# A helical minibinder against ribosomal protein bS6

The starting design is a 63-residue minibinder with three helices, directed at the small ribosomal subunit protein bS6 of Aneurinibacillus aneurinilyticus.

Target sequence: MKCEFRIATCETGSLLVPYIIWGRLDQKEVNSMRKYEVMYILRPDLQEEATKANVERFSNVITEDGGEMEKVTEMGKKRLAYEIDDHREGFYVLMNFQSEPQAVNEMERLMKISDDVIRYLVVREDEK

Starting design: DLYALMRREFREAAREARSEESLRIRLRMVMLEVVGNSKDAALPRAGREYRREGRRLWLRSQQ

The predicted pose of the binder on its target:
Amino acid sequence: MKCEFRIATCETGSLLVPYIIWGRLDQKEVNSMRKYEVMYILRPDLQEEATKANVERFSNVITEDGGEMEKVTEMGKKRLAYEIDDHREGFYVLMNFQSEPQAVNEMERLMKISDDVIRYLVVREDEK
Amino acid sequence: DLYALMRREFREAAREARSEESLRIRLRMVMLEVVGNSKDAALPRAGREYRREGRRLWLRSQQ
Repeated sequence: MKCEFRIATCETGSLLVPYIIWGRLDQKEVNSMRKYEVMYILRPDLQEEATKANVERFSNVITEDGGEMEKVTEMGKKRLAYEIDDHREGFYVLMNFQSEPQAVNEMERLMKISDDVIRYLVVREDEK
Repeated sequence: DLYALMRREFREAAREARSEESLRIRLRMVMLEVVGNSKDAALPRAGREYRREGRRLWLRSQQ
């Protein structure tokens, strides 16, 4: 009895084993469109212009890579549960979009090096 | 203590939420504040457990 979930994405055989992804290892690709929800916190001391510029910059990363921005919600300043980097507040932004994972990875990279982003969290909605 | 803070925040979110969607958003905000871009892999697991507890409490309060 062999494990044959290779290609045949539906070669289910006896079991649609969730590991078909590995059977196609090469196709491990992160190149398919997925739905994402990203929430991030910007410094509260940014001017409105700078806040909008950050939101636009991150949105452009998604759309320039061929993604589709479904919704951008600026939730406004809110108090943090605890002080992070000497801030007790932050400006929350929620973005819902579809893209290939590589666009999200690039957006994460930019957020990591940005001085304006305090925290970010990426969630893939397909997984629940 | 970060764990205690996190658990308390999830429970308060469950107490205050008026809809399933607002609960989802509030729970995600707590996850973001405590666990976002954290390097500690144990925090995400604890956060998921507390999120599930908070959601269960909210569902019970709706009955």

The binder's second helix lies across the target's strands, with R28, M29 and L32 gathered around target M39. Its first helix reaches the target loop bearing A81 and Y82, while the loop after the second helix meets target R119 and Y120.

All structures and effects described here are computational predictions, assessed at the interface rather than measured. Each candidate alters one binder residue in the current lead, which is initially the starting design.

## 1. R28K

Binder R28, in the second helix, forms a salt bridge with target E37 and rests against M39 and V123. For its replacement by lysine, the predicted effect on binding is unfavorable.

No reliable pose emerges, so the new contacts are unknown. Lysine keeps the charge, which suggests that arginine's reach or its flat guanidinium group also matters.

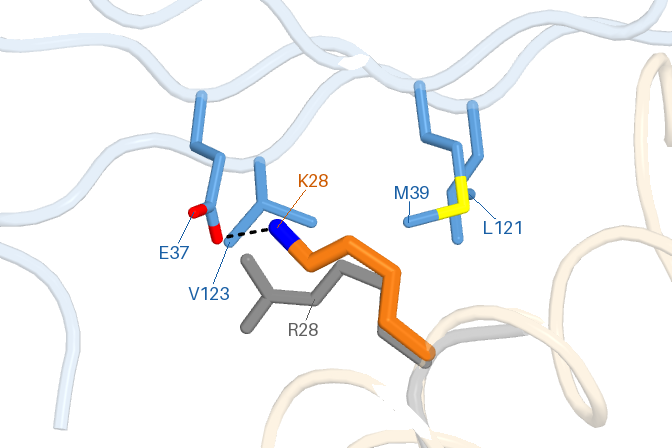
R28K beside target E37, M39, L121 and V123, with the old side chain gray, the new one orange and target residues blue. These views use one predicted model apiece and draw its polar contacts as dashes; the text follows the consensus of the predictions, so the two can differ.

## 2. L32W

Binder L32 sits mid-interface, among target M39, Y40, I41, Y92, R119, Y120 and L121. Following L32W, predicted binding is reduced.

The variant cannot be placed with confidence. An indole ring is probably too large for so enclosed a site.

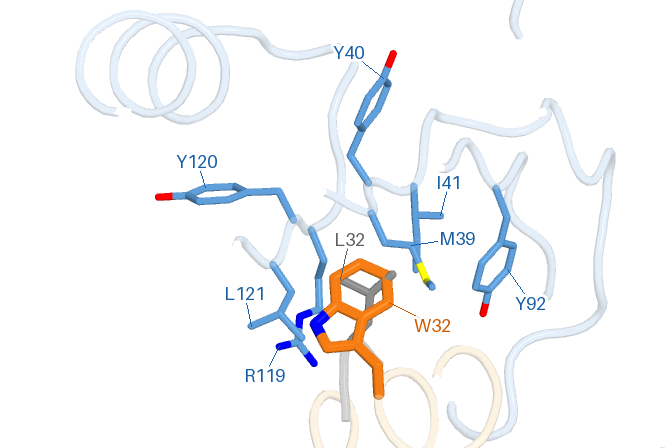
L32W among target M39, I41, Y92 and L121.

## 3. G36Y

Just beyond the second helix, binder G36 makes a backbone hydrogen bond to target R119. If it becomes tyrosine, the current lead is expected to remain the better binder.

The pose is again uncertain. Glycine permits backbone angles that other residues disfavor, and this turn may need them.

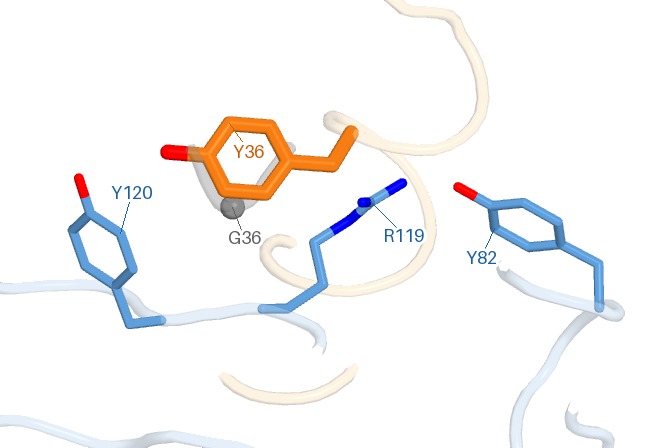
G36Y, laid onto the earlier design's pose, near target Y82, R119 and Y120.

## 4. L5F

From the first helix, binder L5 contacts target A81 and Y82. In summary, L5F is a predicted setback.

With no dependable pose to examine, the cause is unclear, although a rigid ring may fit poorly here. The starting design remains the lead.

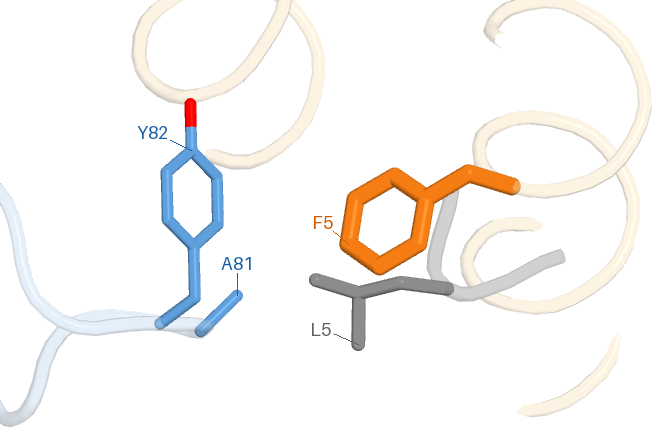
L5F beside target A81 and Y82.

## 5. V34F

Binder V34, late in the second helix, only grazes target Y82. If tested, V34F should come out far ahead of the current lead, according to the prediction.

F34 lies against both A81 and Y82, and binder N37 gains a hydrogen bond to the backbone of target Y120. The ring plausibly fills space that valine leaves empty, steadying the end of the helix. V34F is carried forward.

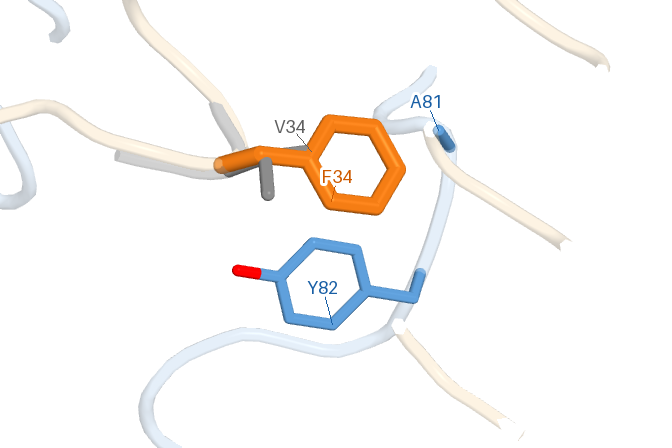
V34F beside target A81 and Y82.

## 6. E33Y

Binder E33 touches target L80 and Y92 and hydrogen-bonds to Y92 and the A81 backbone, while its own backbone bonds to Y82 and R119. When E33Y is evaluated, the computed verdict is strongly unfavorable.

Tyrosine contacts target L80, A81, Y82 and I84 and bonds to the backbone of that loop, but leaves Y92. Its bulk may seat the helix less well, though the contacts do not fully explain so large a loss.

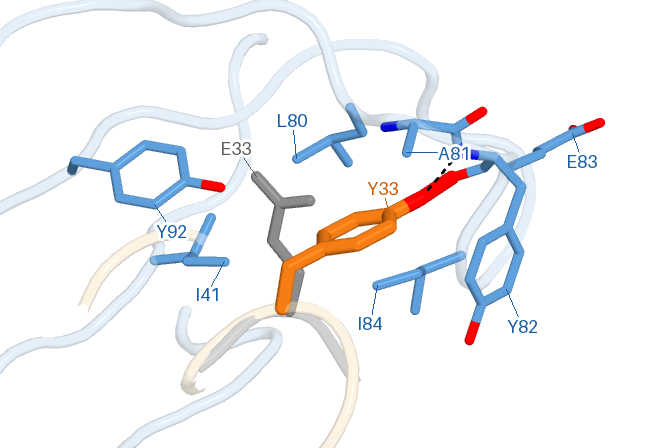
E33Y with target L80, A81, Y82, I84 and Y92.

## 7. L32V

This substitution shortens binder L32, still enclosed by target M39, Y40, I41, Y92 and R119 to L121. With L32V, modelled binding is enhanced.

Valine keeps all these neighbors except Y40. Binder E33 gains contact with target Y82 and gives up its hydrogen bond to Y92. The hollow appears shallow, so a compact side chain may let the helix settle more comfortably. The current lead now carries V34F and L32V.

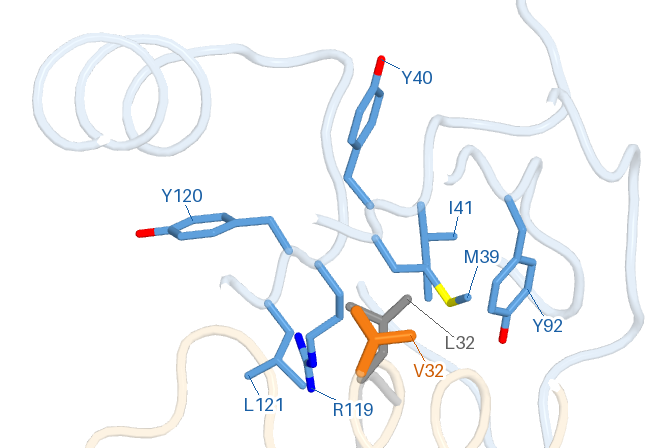
L32V among target M39, Y40, I41, Y92 and L121.

## 8. S22E

Binder S22, early in the second helix, has no persistent contact with the target. Should S22E go ahead, the current lead is predicted to be roughly matched.

Glutamate likewise finds no partner, which probably explains the indifference. The substitution is not retained.

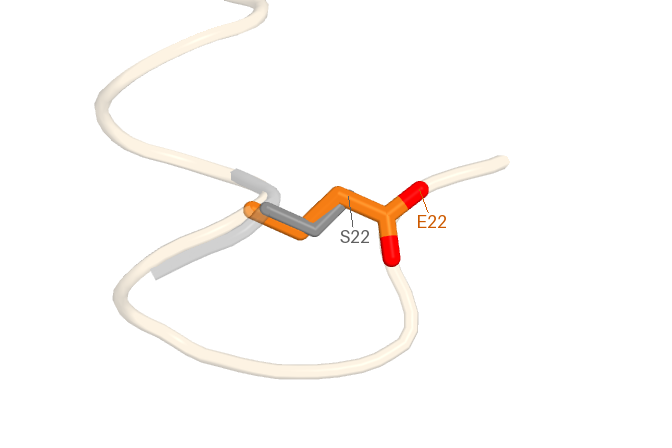
S22E, with no target residue near enough to draw.

## 9. M29E

Binder M29 lies against target M39, M75, K78 and Y92. Overall, M29E amounts to a large predicted setback.

Glutamate keeps those neighbors and adds a salt bridge to K78, but the pose shifts. Binder E33 moves from target A81 and Y82 toward Y92, and binder G36 loses its bond to R119. The ion pair probably cannot repay the cost of placing a charge in a largely nonpolar patch.

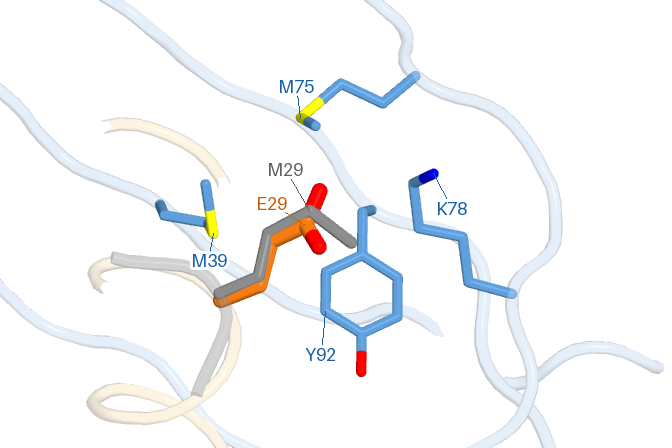
M29E among target M39, M75, K78 and Y92.

## 10. L23A

Binder L23 belongs to the second helix and makes no lasting target contact. In the prediction, L23A falls far behind the current lead.

Alanine makes none either, yet the binder's loop rearranges. G36 and N37 lose contacts with target R119 and Y120, while binder S38 meets R119 and binder R28 and K39 pair with target E125 and D115, respectively. L23 may support the binder's fold, and thereby the loop's position.

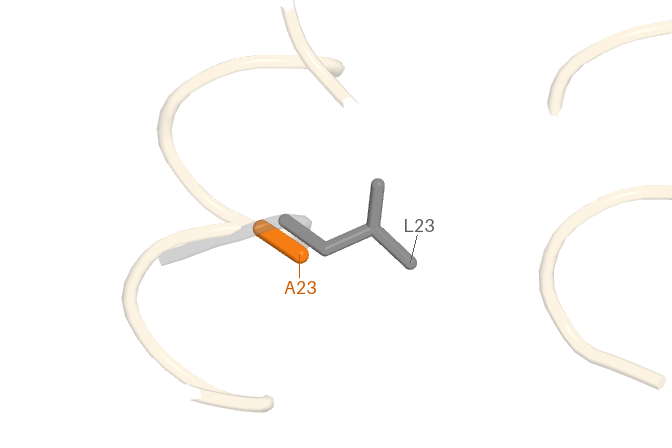
L23A, with no target residue within drawing range.

## 11. L2F

At the start of the first helix, binder L2 leans on target Y82. The computed assessment of L2F is strongly unfavorable.

Phenylalanine scarcely reaches Y82, and a new salt bridge between binder R28 and target E125 does not compensate. Leucine's shape seems better suited to this edge, although the size of the loss is not evident from the contacts.

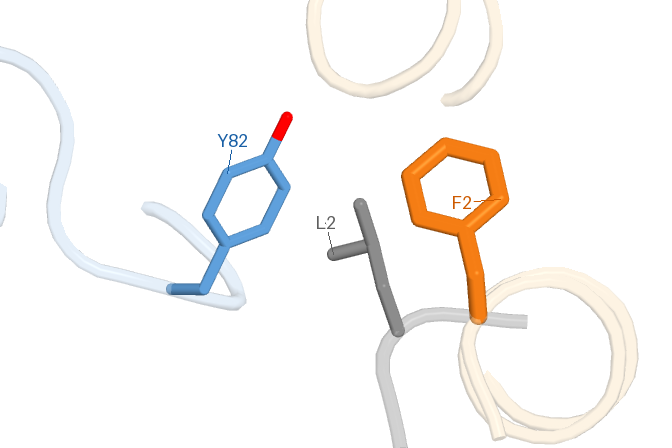
L2F beside target Y82.

## 12. V32M

Binder V32 nestles among target M39, I41, Y92, R119, Y120 and L121. After V32M, predicted binding is greatly reduced.

Methionine reaches Y40 but leaves R119. Despite some gains elsewhere, binder L5 loses contact with target A81, and binder E33 no longer rests on A81 or Y82. Taken with the leucine and tryptophan results, this suggests that longer side chains disturb the seating of the helix.

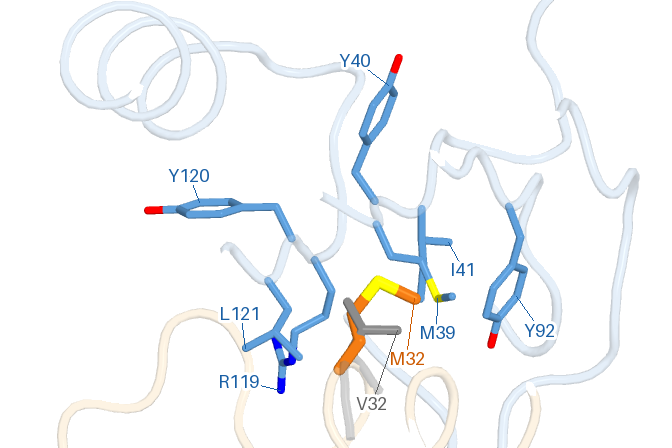
V32M among target M39, Y40, I41, Y92 and R119.

## 13. N37D

Binder N37 contacts target R119 and Y120, and hydrogen-bonds to the Y120 backbone through both its main chain and its side chain. If N37D is adopted, the current lead is expected to be the better binder.

Aspartate keeps the main-chain bond and the contact with Y120, but loses the side-chain bond and the contact with R119. The likely reason is that a carboxylate, unlike an amide, cannot donate a hydrogen bond.

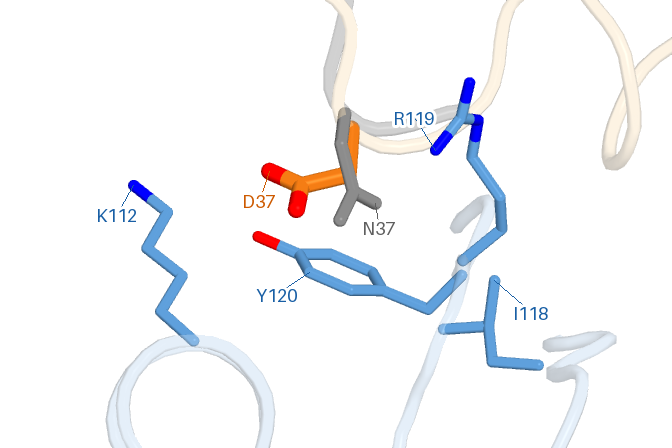
N37D near target I118, R119 and Y120.

## 14. F34L

Binder F34 covers target A81 and Y82. In sum, F34L is a major setback in predicted binding.

Leucine touches only Y82. Binder L2 and L5 lose their contacts with target Y82 and A81, respectively, and the bond from binder G36 to R119 disappears. Since both valine and leucine fare much worse, the broad ring appears to organize this end of the interface.

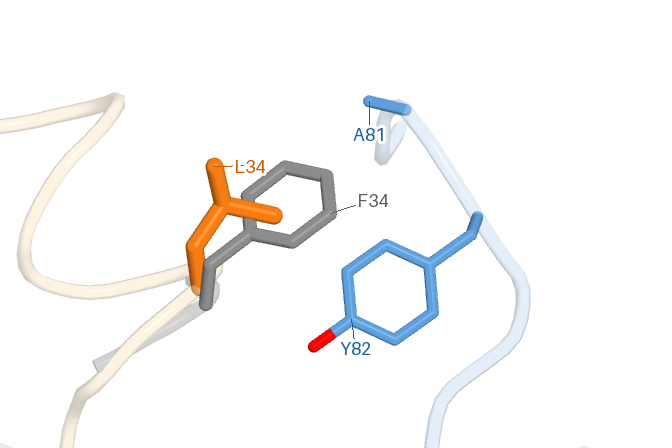
F34L beside target A81 and Y82.

## 15. W58F

Binder W58, in the third helix, has no sustained contact with the target. If tested, W58F is predicted to finish far behind the current lead.

Phenylalanine also stays clear of the target, but the pose shifts, with the same gains and losses as in L23A. Tryptophan may brace the binder internally, so that shrinking it displaces the loop from target R119 and Y120.

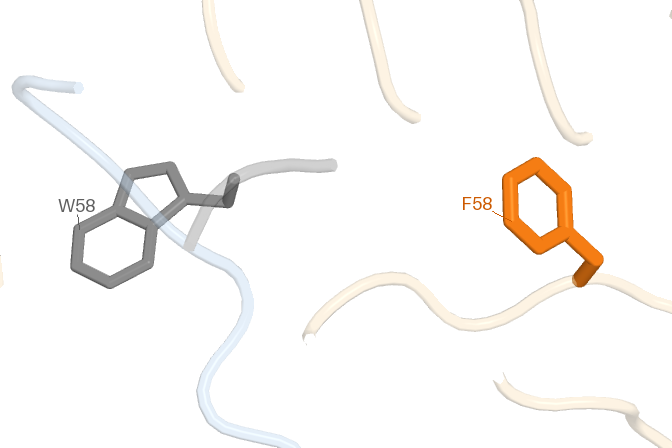
W58F, with the old binder laid onto the new pose and no target residue close enough to draw.

## 16. R28Y

Binder R28 still pairs with target E37 and lies against M39 and V123. On evaluation, the predicted effect of R28Y is strongly unfavorable.

Tyrosine adds contacts with target L94 and L121 and hydrogen bonds to the strand backbone, but forfeits the salt bridge. Binder V32 loses target Y92, and binder G36 and N37 lose R119. As lysine also fares worse, the site probably favors arginine's combination of charge and shape.

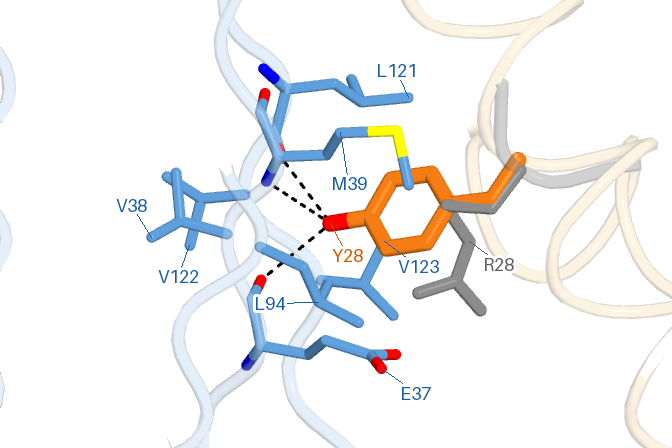
R28Y with target E37, M39, L94, L121 and V123.

## 17. E33L

In the current lead, binder E33 contacts target L80, A81 and Y82, bonding to the A81 backbone by its side chain and to Y82 and R119 by its main chain. Following E33L, predicted binding is essentially unaltered.

Leucine loses the bond to A81, gains contact with target I41 and preserves both main-chain bonds. The charge thus seems dispensable, and tyrosine's earlier penalty more likely reflects size. The lead keeps E33.

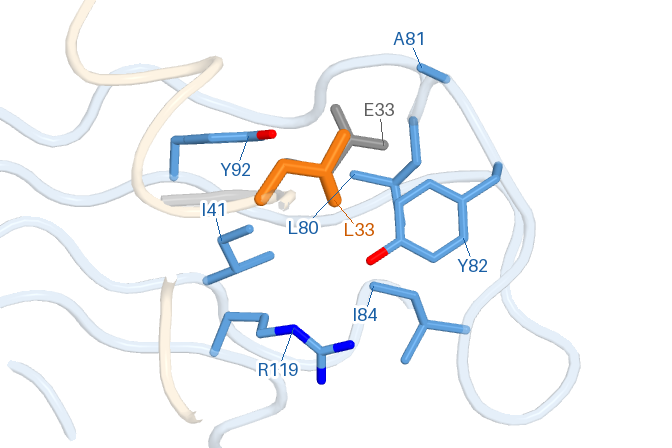
E33L with target I41, L80, A81, Y82 and R119.

## 18. N37F

Binder N37 holds the loop against target R119 and Y120, hydrogen-bonding to the latter's backbone. If N37F is introduced, the current lead is expected to be by far the better binder.

Phenylalanine makes no stable target contact, and binder G36 loses its bond to R119, although binder V35 now touches that residue. Together with N37D, this suggests that the loop needs a small side chain able to donate a hydrogen bond.

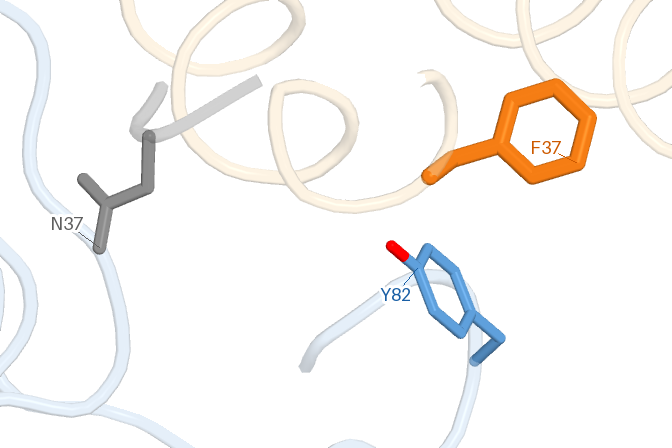
N37F, with the old binder laid onto the new pose, near target Y82.

## What the predictions favor

The best design combines V34F and L32V. It is predicted to bind far better than the starting design, and its interface is modelled with confidence.

Final design: DLYALMRREFREAAREARSEESLRIRLRMVMVEFVGNSKDAALPRAGREYRREGRRLWLRSQQ

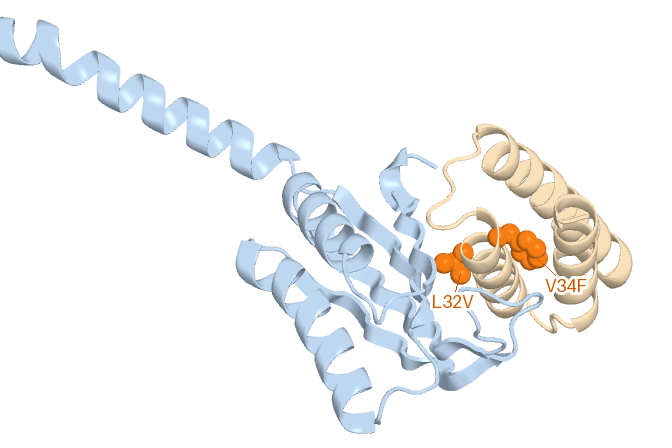
The final complex, with the target pale blue, the binder pale orange and the side chains that differ from the start shown as orange spheres.

On the target's strands, the predictions favor a compact valine at binder position 32, methionine over a charged residue at 29, and arginine at 28 opposite target E37. At the target's A81 and Y82, they favor phenylalanine at binder position 34, flanked by leucines at 2 and 5. Position 33 accepts a medium-sized side chain, either glutamate or leucine. Target R119 and Y120 are best met by binder G36 and N37, and every candidate seen to lose the G36 hydrogen bond is predicted to bind far worse.

The predictions argue against long side chains at binder position 32, aromatic rings at 2, 5, 28, 33, 36 and 37, and acidic residues at 29 and 37. They also discourage shrinking binder L23 or W58, which seem to support the interface from a distance. Added salt bridges do not appear to make up for a poorly seated helix or loop.